The target was GrlR, a negative regulator of the type III secretion system (T3SS), from Acetobacter.

Target sequence: MHMEDGLYAVNFSTANDSGSGVFYVRNNIIRGGDSGMAYFGSYSEDQNGNILGVLRISTHDSSVTSVFGPQAKDFDLIVKGQHNSGNLNLTAIAPDLGNASMKITGRRLLG

Starting nanobody (VHH) binder, numbered sequentially along the chain: EVQLVESGGGLVQAGGSLRLSCVASGITLSKRAVAWYRQPPGNERDWVATIYKKLAIYADSVKGRFTVSRDNAKNTLYLQMNSLEPEDTATYYCWDFYEAIWGQGTLVTVSS

In silico complex, binder last:
Amino acid sequence: MHMEDGLYAVNFSTANDSGSGVFYVRNNIIRGGDSGMAYFGSYSEDQNGNILGVLRISTHDSSVTSVFGPQAKDFDLIVKGQHNSGNLNLTAIAPDLGNASMKITGRRLLG
Amino acid sequence: EVQLVESGGGLVQAGGSLRLSCVASGITLSKRAVAWYRQPPGNERDWVATIYKKLAIYADSVKGRFTVSRDNAKNTLYLQMNSLEPEDTATYYCWDFYEAIWGQGTLVTVSS
């Protein structure tokens, strides 16, 4: 029922852009990234698969533009949604970027 | 060195109130997302509330009864717990999402 430790692939999109990345989960801790950004954070999951997470997104390659645009270099995401059998369906907001929103889907890779 | 130290737990009657504190060192709480979790005896930790700047978010089981707040001058996170129920009995922890660290916890026991 709960998210298992391991590697997850994610796809994320805003109204105007999309991207993909990977992250590793261990004991509710998330570390990951994509071609331009690194992800650092953690989450909780209740008995019904409801996820609440917070991620810090930091630029590691300034030549790559975030899906939130070129001004989004270091920001936080508050993430909510559902986990079911290794599949993630989440919505994130970036409070420091005018509450810009992002849809996230993900799945556990064979680990 | 990052540390989180909870205090303010104790024994309280059902219907009563209690305020928990979490003092942070090595980080500035006003710039981070931090949370309260609780672990009932013999159970997993459950999320209670998260605060980020002026945004506060609560688990459904505590919404309307608990309030999370912060005193930036004291670098301290608070959890005001009102209308306590025996089901609120747990060890309460604060959590920093960025360093991924827990405090030591403070025990709250609610008697009927």

All structures and binding effects were computed rather than measured, and should be read as predictions.

Applied to the starting binder, Ile57Leu was predicted to be neutral for binding. Ile57, in CDR2, only grazed target Ile78 and Lys80, and leucine made similarly faint contact with those residues and target Leu52. Rearranging a nonpolar side chain at the margin of the interface appeared to matter little, and the starting design remained the baseline.

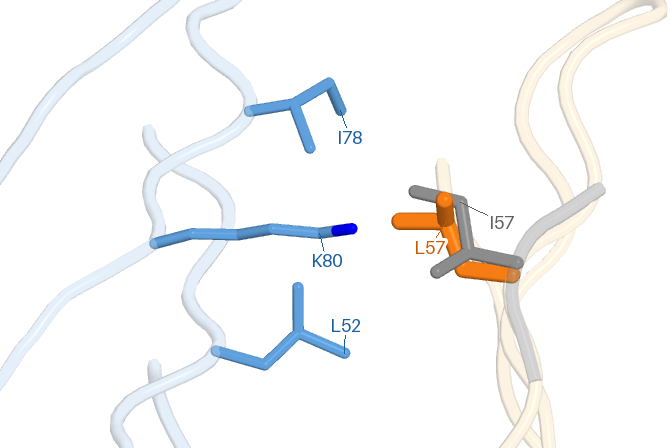
The Ile57Leu swap, with the old side chain in gray, the new one in orange, and target Leu52, Ile78 and Lys80 in blue. Here and below, any dashes link polar atoms that lie close in one sampled model; the text goes by what most predictions agree on, which may be fewer bonds.

With Ala33Thr in CDR1 and Thr50Tyr in CDR2, the variant ranked below the baseline in predicted binding. Ala33 had rested against target Val54, while Thr50 had just reached target Leu52. The variant could not be placed reliably on the target. Both side chains grew, so crowding was plausible, but neither swap could be blamed individually and both were dropped.

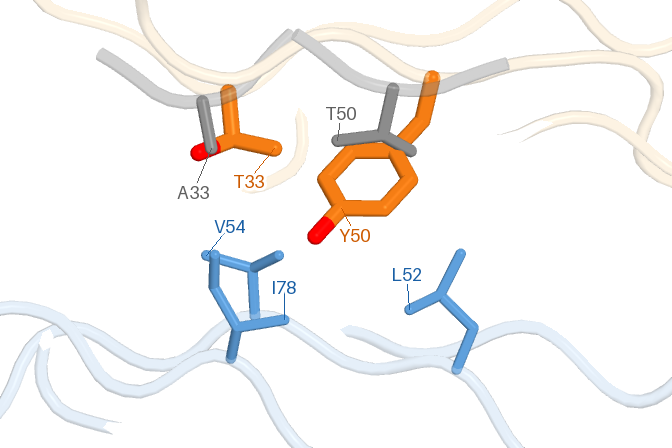
Ala33Thr and Thr50Tyr, with target Leu52, Val54 and Ile78.

After Tyr98Ile in CDR3, the predicted strength of the interaction was essentially unchanged. Tyr98 had lain against target Arg56 and Asp76 and hydrogen-bonded to the aspartate. Isoleucine retained only the Arg56 contact, and the binder shifted on the target. The tyrosine's hydrogen bond therefore seemed dispensable, although the swap brought no gain and the baseline stayed as it was.

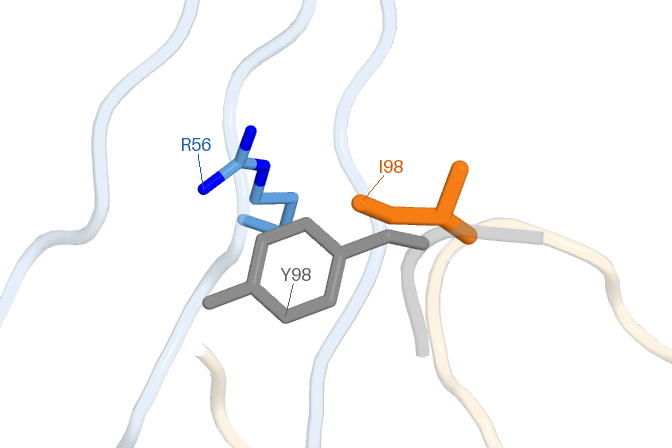
Tyr98Ile beside target Arg56, with the old binder superposed on the new pose.

A comparison of Leu55Gly with the baseline gave the predicted binding advantage to the baseline. Leu55, in CDR2, had made a hydrophobic contact with target Ile78, and the glycine variant had no dependable bound arrangement. Glycine removes the side chain and loosens the backbone, either of which could have accounted for the loss. Leu55 was retained.

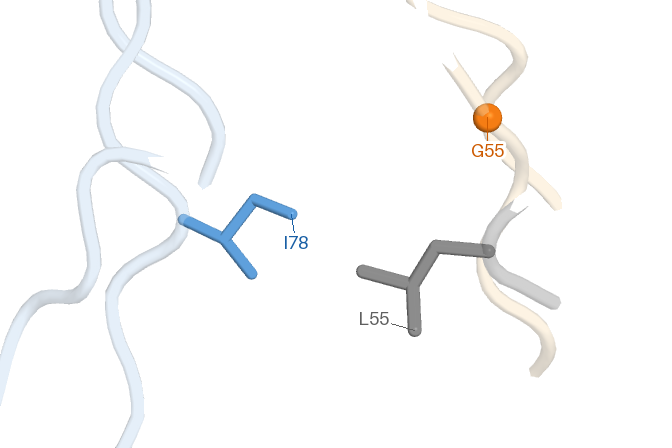
Leu55Gly next to target Ile78.

The binder carrying Thr50Phe roughly matched the baseline in modeled binding. Where threonine had only brushed target Leu52, phenylalanine lay against target Leu52, Val54 and Ile78, a hydrophobic patch on the target's strands. The ring suited that surface chemically, but the added contacts did not translate into an improvement, and the swap was not adopted.

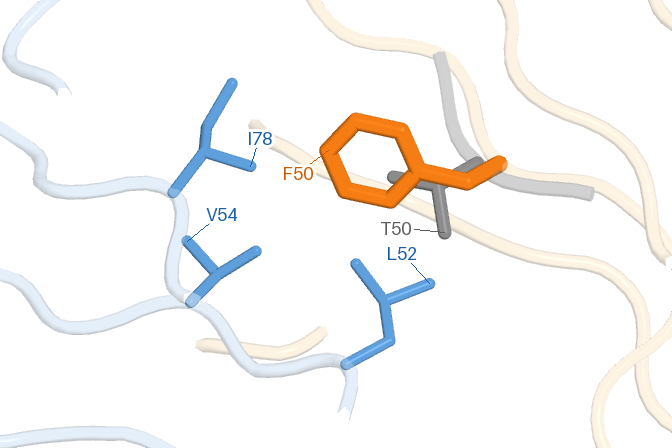
Thr50Phe with target Leu52, Val54 and Ile78.

At the same binder position, Thr50Arg was predicted to be highly detrimental to binding. In place of threonine's light contact with target Leu52, there was no trustworthy pose to examine. A likely explanation was that a long, charged side chain is costly to bury against a nonpolar patch, which cannot replace the water it gives up. The swap was rejected.

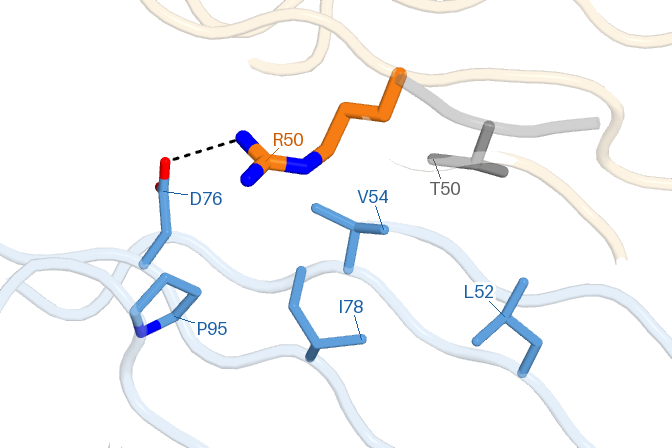
Thr50Arg with target Leu52, Val54, Asp76, Ile78 and Pro95.

With Thr50Leu in CDR2 and Trp95Val in CDR3, the variant ranked far above the baseline in predicted binding. Leu50 settled against target Leu52 and Ile78, whereas Val95 gave up the tryptophan's packing and hydrogen bond with target Ser42 and found no stable partner. Elsewhere, binder Phe97 gained a backbone-to-backbone hydrogen bond with target Ser42, and binder Lys31 gained a backbone hydrogen bond to target Arg56. Binder Asp46 also came close to the like-charged target Asp46.

Leucine plausibly fitted the hydrophobic patch well, though this variant alone could not separate the two swaps. Both were carried forward as the new baseline.

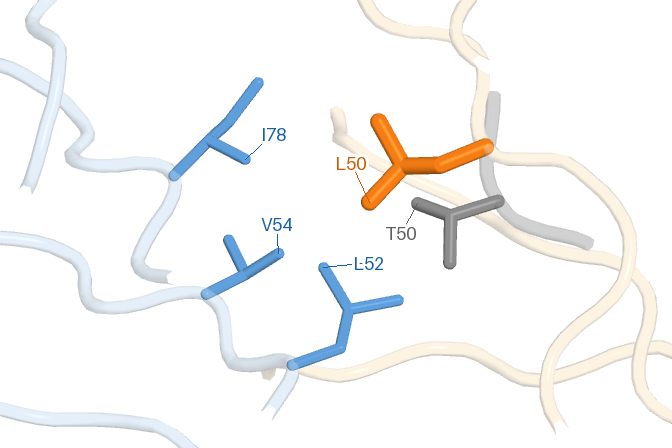
Thr50Leu with target Leu52, Val54 and Ile78.

Owing to Val95Trp and Phe97Met together, both in CDR3, the modeled interaction was severely undermined. The restored tryptophan leaned on target Ser42. Met97 kept the phenylalanine's contacts with target Gly53 and Val54 and one hydrogen bond to Ser42, but lost target Leu52 and the backbone pairing with Ser42. Packing also lapsed between binder Leu50 and target Ile78, and between binder Tyr52 and target Asp96. The interface seemed to loosen at several points, and neither swap was kept.

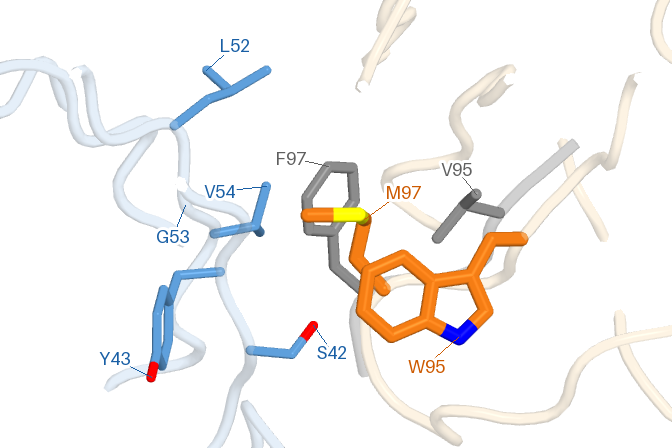
Val95Trp and Phe97Met, with target Ser42, Tyr43, Leu52, Gly53 and Val54.

When Lys31Arg in CDR1 and Phe97Val in CDR3 were set against the baseline, predicted binding favored the baseline. Arg31 preserved the backbone hydrogen bond to target Arg56. Val97 lay against target Gly41 and Ser42 instead of Leu52, Gly53 and Val54, and its backbone bonded to target Arg31 instead of Ser42. The binder shifted, breaking framework hydrogen bonds from Tyr37 to target Ser44 and from Glu44 to target His2. The contacts suggested that valine was too short to replace the ring, but the swaps were not separated, and both were discarded.

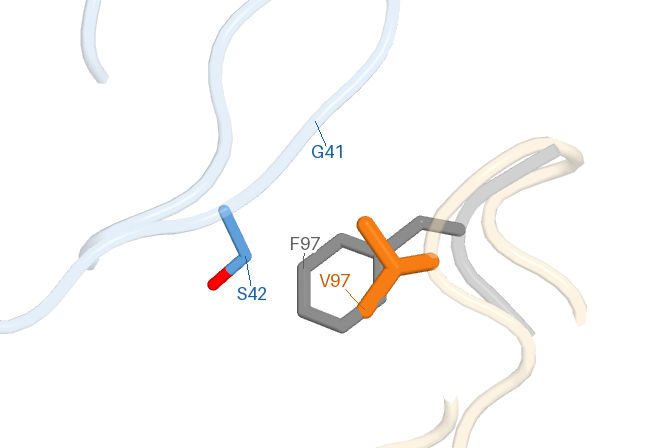
Phe97Val near target Gly41 and Ser42, with the old binder superposed on the new pose.

Carrying Val95Trp alone, the binder was expected to bind about as well as the baseline. Tryptophan regained a hydrogen bond to target Ser42, where valine had no persistent contact, without evident benefit. Because this variant differed from the starting design only by Thr50Leu, it pointed to Leu50 as the main source of the earlier large gain. Val95 stayed in the baseline.

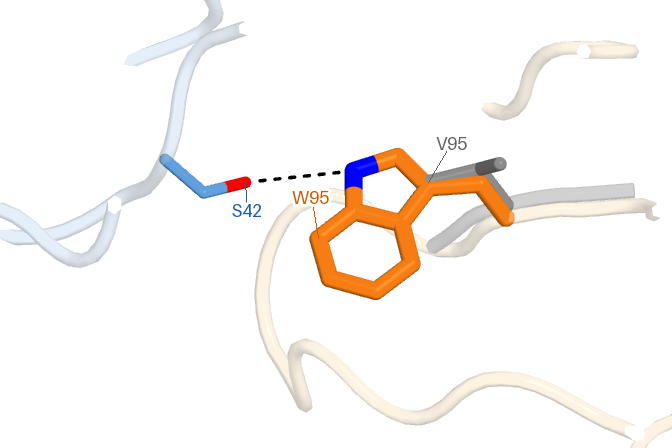
Val95Trp beside target Ser42.

Applied by itself, Phe97Met was predicted to weaken binding. Methionine preserved both backbone hydrogen bonds with target Ser42 and the contact with target Val54, but no longer covered target Leu52 and Gly53. A new salt bridge from binder Glu99 to target Arg31 did not make up the difference. The broad, rigid ring apparently supplied packing that a flexible chain could not, and Phe97 was retained. The loss was smaller than with Val95Trp added, suggesting that the effect of binder position 95 depended on its neighbors.

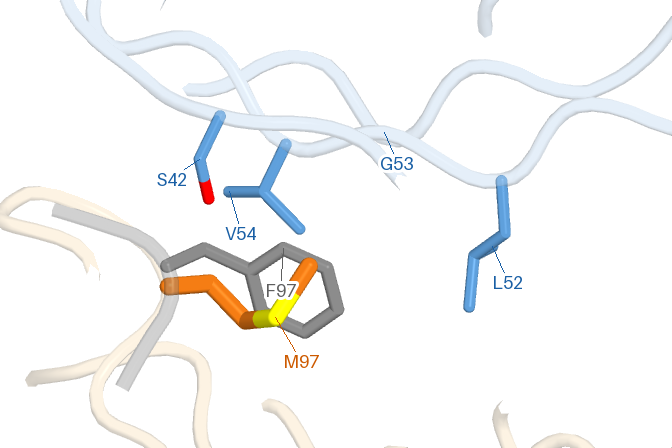
Phe97Met with target Ser42, Leu52, Gly53 and Val54.

With Val95Trp and Tyr98His, the variant fell below the baseline in computed binding. Trp95 again rested on target Ser42. Tyr98 had contacted target Val54, Arg56 and Asp76, with a hydrogen bond to the last, whereas histidine only skimmed target Arg31 and Arg56. The backbone bond from binder Lys31 to target Arg56 and the backbone pairing of binder Phe97 with target Ser42 also disappeared. Since Val95Trp alone had been neutral, the smaller, polar histidine was the likelier cause, by itself or in combination. Neither swap was adopted.

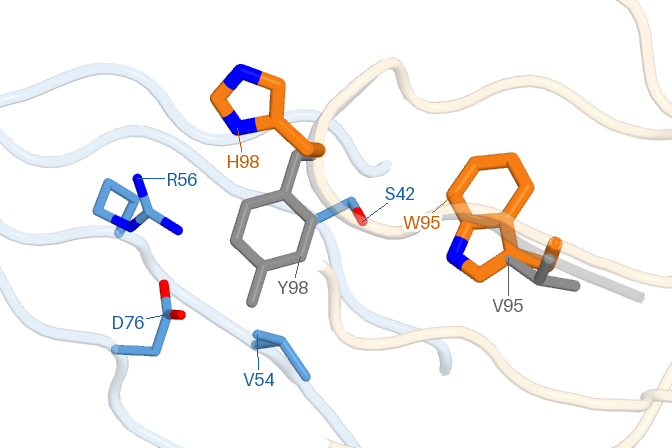
Val95Trp and Tyr98His, with target Ser42, Val54, Arg56 and Asp76.

When Tyr98Ile was made again, now alongside Leu50 and Val95, the predicted interaction was reinforced. Isoleucine gave up target Asp76 and lay along target Val54, Leu55 and Arg56. New packing joined binder Ala33 to target Ile78, binder Tyr37 to target Leu52, and binder Glu44 to target Gln47. Hydrogen bonds were lost from binder Lys31, Tyr37 and Tyr52 to target Arg56, Ser44 and Asp76, respectively.

Closer packing appeared to outweigh those polar contacts. The same swap had been neutral in the starting design, so its value seemingly depended on how the rest of the binder was seated. Ile98 joined the baseline.

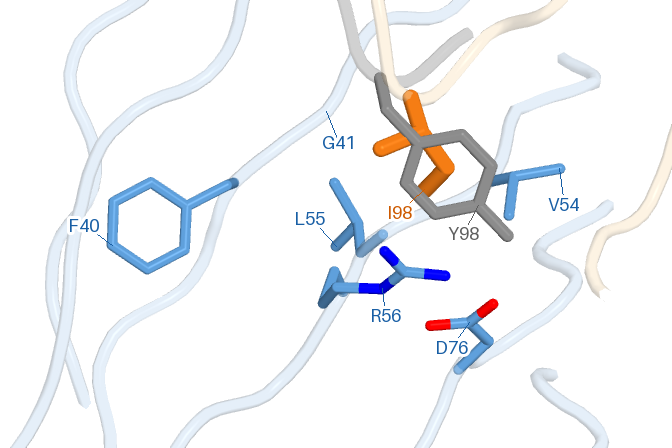
Tyr98Ile with target Phe40, Gly41, Val54, Leu55, Arg56 and Asp76.

Between Tyr52Thr and the updated baseline, the predicted binding advantage went to the baseline by a wide margin. Tyr52, in CDR2, had lain against Pro95 and Asp96 in a target loop and hydrogen-bonded to Asp96. Threonine contacted target Ile78 instead, while binder Lys54 met target Pro95. Binder Lys31 and Tyr37 recovered their hydrogen bonds, but binder Ala33, Tyr37 and Phe97 lost packing on target Ile78, Leu52 and Tyr43, respectively. The branched, polar side chain may have disturbed the seating of the wider interface, and it was rejected.

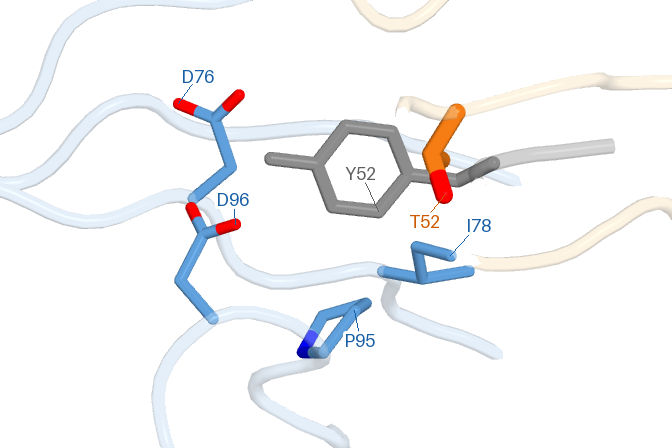
Tyr52Thr with target Asp76, Ile78, Pro95 and Asp96.

The binder carrying Lys53Pro in CDR2 and Phe97Ala in CDR3 greatly underperformed the baseline in modeled binding. Proline abolished the salt bridge from Lys53 to target Asp96 and made no lasting contact of its own. Ala97 kept the backbone hydrogen bonds with target Ser42, but of the phenylalanine's packing across target Ser42 to Ser44 and Leu52 to Val54, only Val54 remained. Either loss could have been costly, as could proline's restriction of the loop. Their shares were unresolved, and both swaps were dropped.

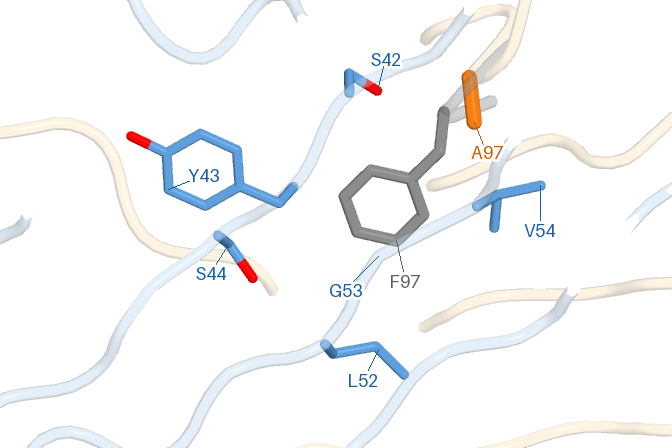
Phe97Ala with target Ser42, Tyr43, Ser44, Leu52, Gly53 and Val54.

Introduced into the baseline, Tyr52Glu was predicted to be strongly detrimental to binding. Glutamate still touched target Pro95, but it lost the hydrogen bond to target Asp96 and brought a negative charge close to both that residue and target Asp76. Repulsion was the probable cause, and binder Phe97 and Trp102 also lost their packing on target Ser44. The swap was not kept.

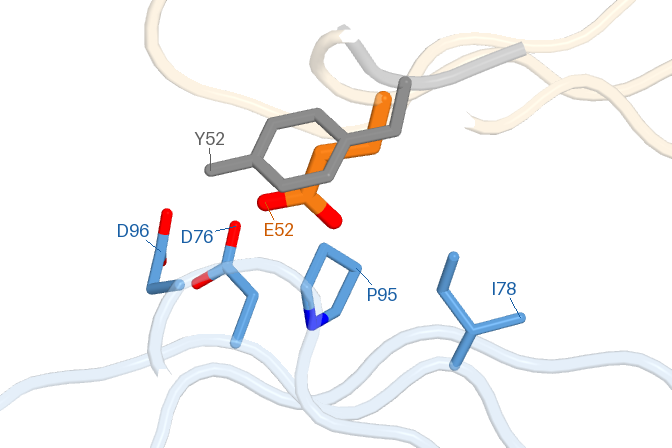
Tyr52Glu with target Asp76, Ile78, Pro95 and Asp96.

With Ile57Trp, the variant ranked alongside the baseline in predicted binding. Tryptophan made firmer contact with target Ile78, where isoleucine had only skirted target Ile78 and Lys80. As with the earlier leucine, this peripheral position seemed to accept a different hydrophobic side chain without rewarding it, and Ile57 stayed.

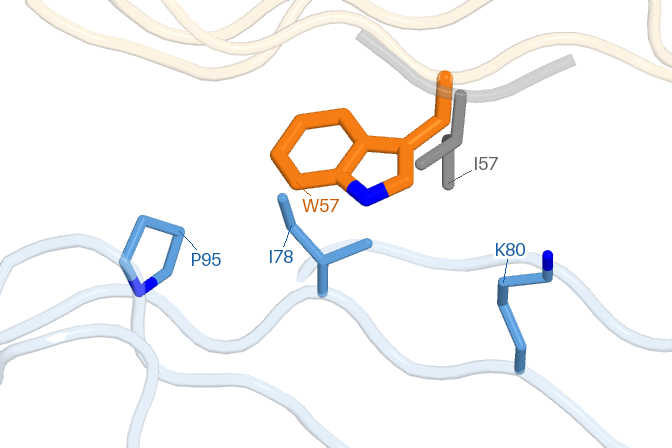
Ile57Trp with target Ile78, Lys80 and Pro95.

Following Tyr52Ala, the computed strength of the interaction was largely undisturbed. Alanine kept contact with target Pro95 while losing the packing and hydrogen bond with target Asp96. Binder Lys53 gained contact with target Pro95 and binder Ile98 with target Phe40, while framework Glu44 lost target His2 and Gln47, and framework Trp102 lost target Ser44. The tyrosine ring thus appeared dispensable, and the penalties for threonine and glutamate probably arose from what those residues introduced. The baseline kept Tyr52.

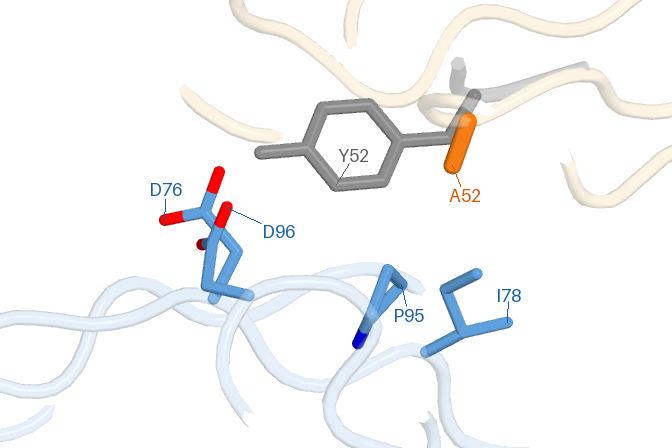
Tyr52Ala with target Asp76, Ile78, Pro95 and Asp96.

The best design overall carried Thr50Leu, Trp95Val and Tyr98Ile. It was predicted to bind far better than the starting nanobody, and its interface was modeled with confidence.

Final sequence: EVQLVESGGGLVQAGGSLRLSCVASGITLSKRAVAWYRQPPGNERDWVALIYKKLAIYADSVKGRFTVSRDNAKNTLYLQMNSLEPEDTATYYCVDFIEAIWGQGTLVTVSS

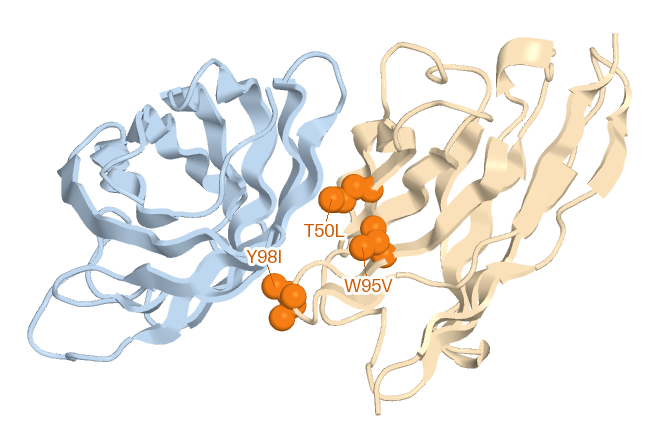
The whole final complex, with the target in pale blue, the binder in pale orange, and the side chains changed by Thr50Leu, Trp95Val and Tyr98Ile as orange spheres.

Taken together, the predictions favored a binder that covered the target's Leu52, Val54 and Ile78 patch with well-fitted nonpolar side chains. Leucine served best at binder position 50, where phenylalanine added contacts without benefit. Binder position 97 favored phenylalanine, which spanned two target strands while its backbone paired with target Ser42. At binder position 98, isoleucine was preferred to tyrosine once Leu50 and Val95 were present. Binder Ala33, Tyr37 and Trp47 surrounded this core, and binder Lys53 formed a salt bridge with target Asp96, although none of these was tested alone.

Binder position 52 accepted tyrosine or alanine, position 57 tolerated each hydrophobic residue tried, and position 95 took valine or tryptophan when its neighbors were unchanged. The predictions argued against arginine at binder position 50, glycine in place of binder Leu55, and threonine or glutamate at binder position 52, near the target's aspartates. They also disfavored every variant that removed the Phe97 ring, as well as the paired swaps that placed tyrosine at position 50 or histidine at position 98. On this surface, the shape of the hydrophobic packing appeared to matter more than any single side-chain hydrogen bond.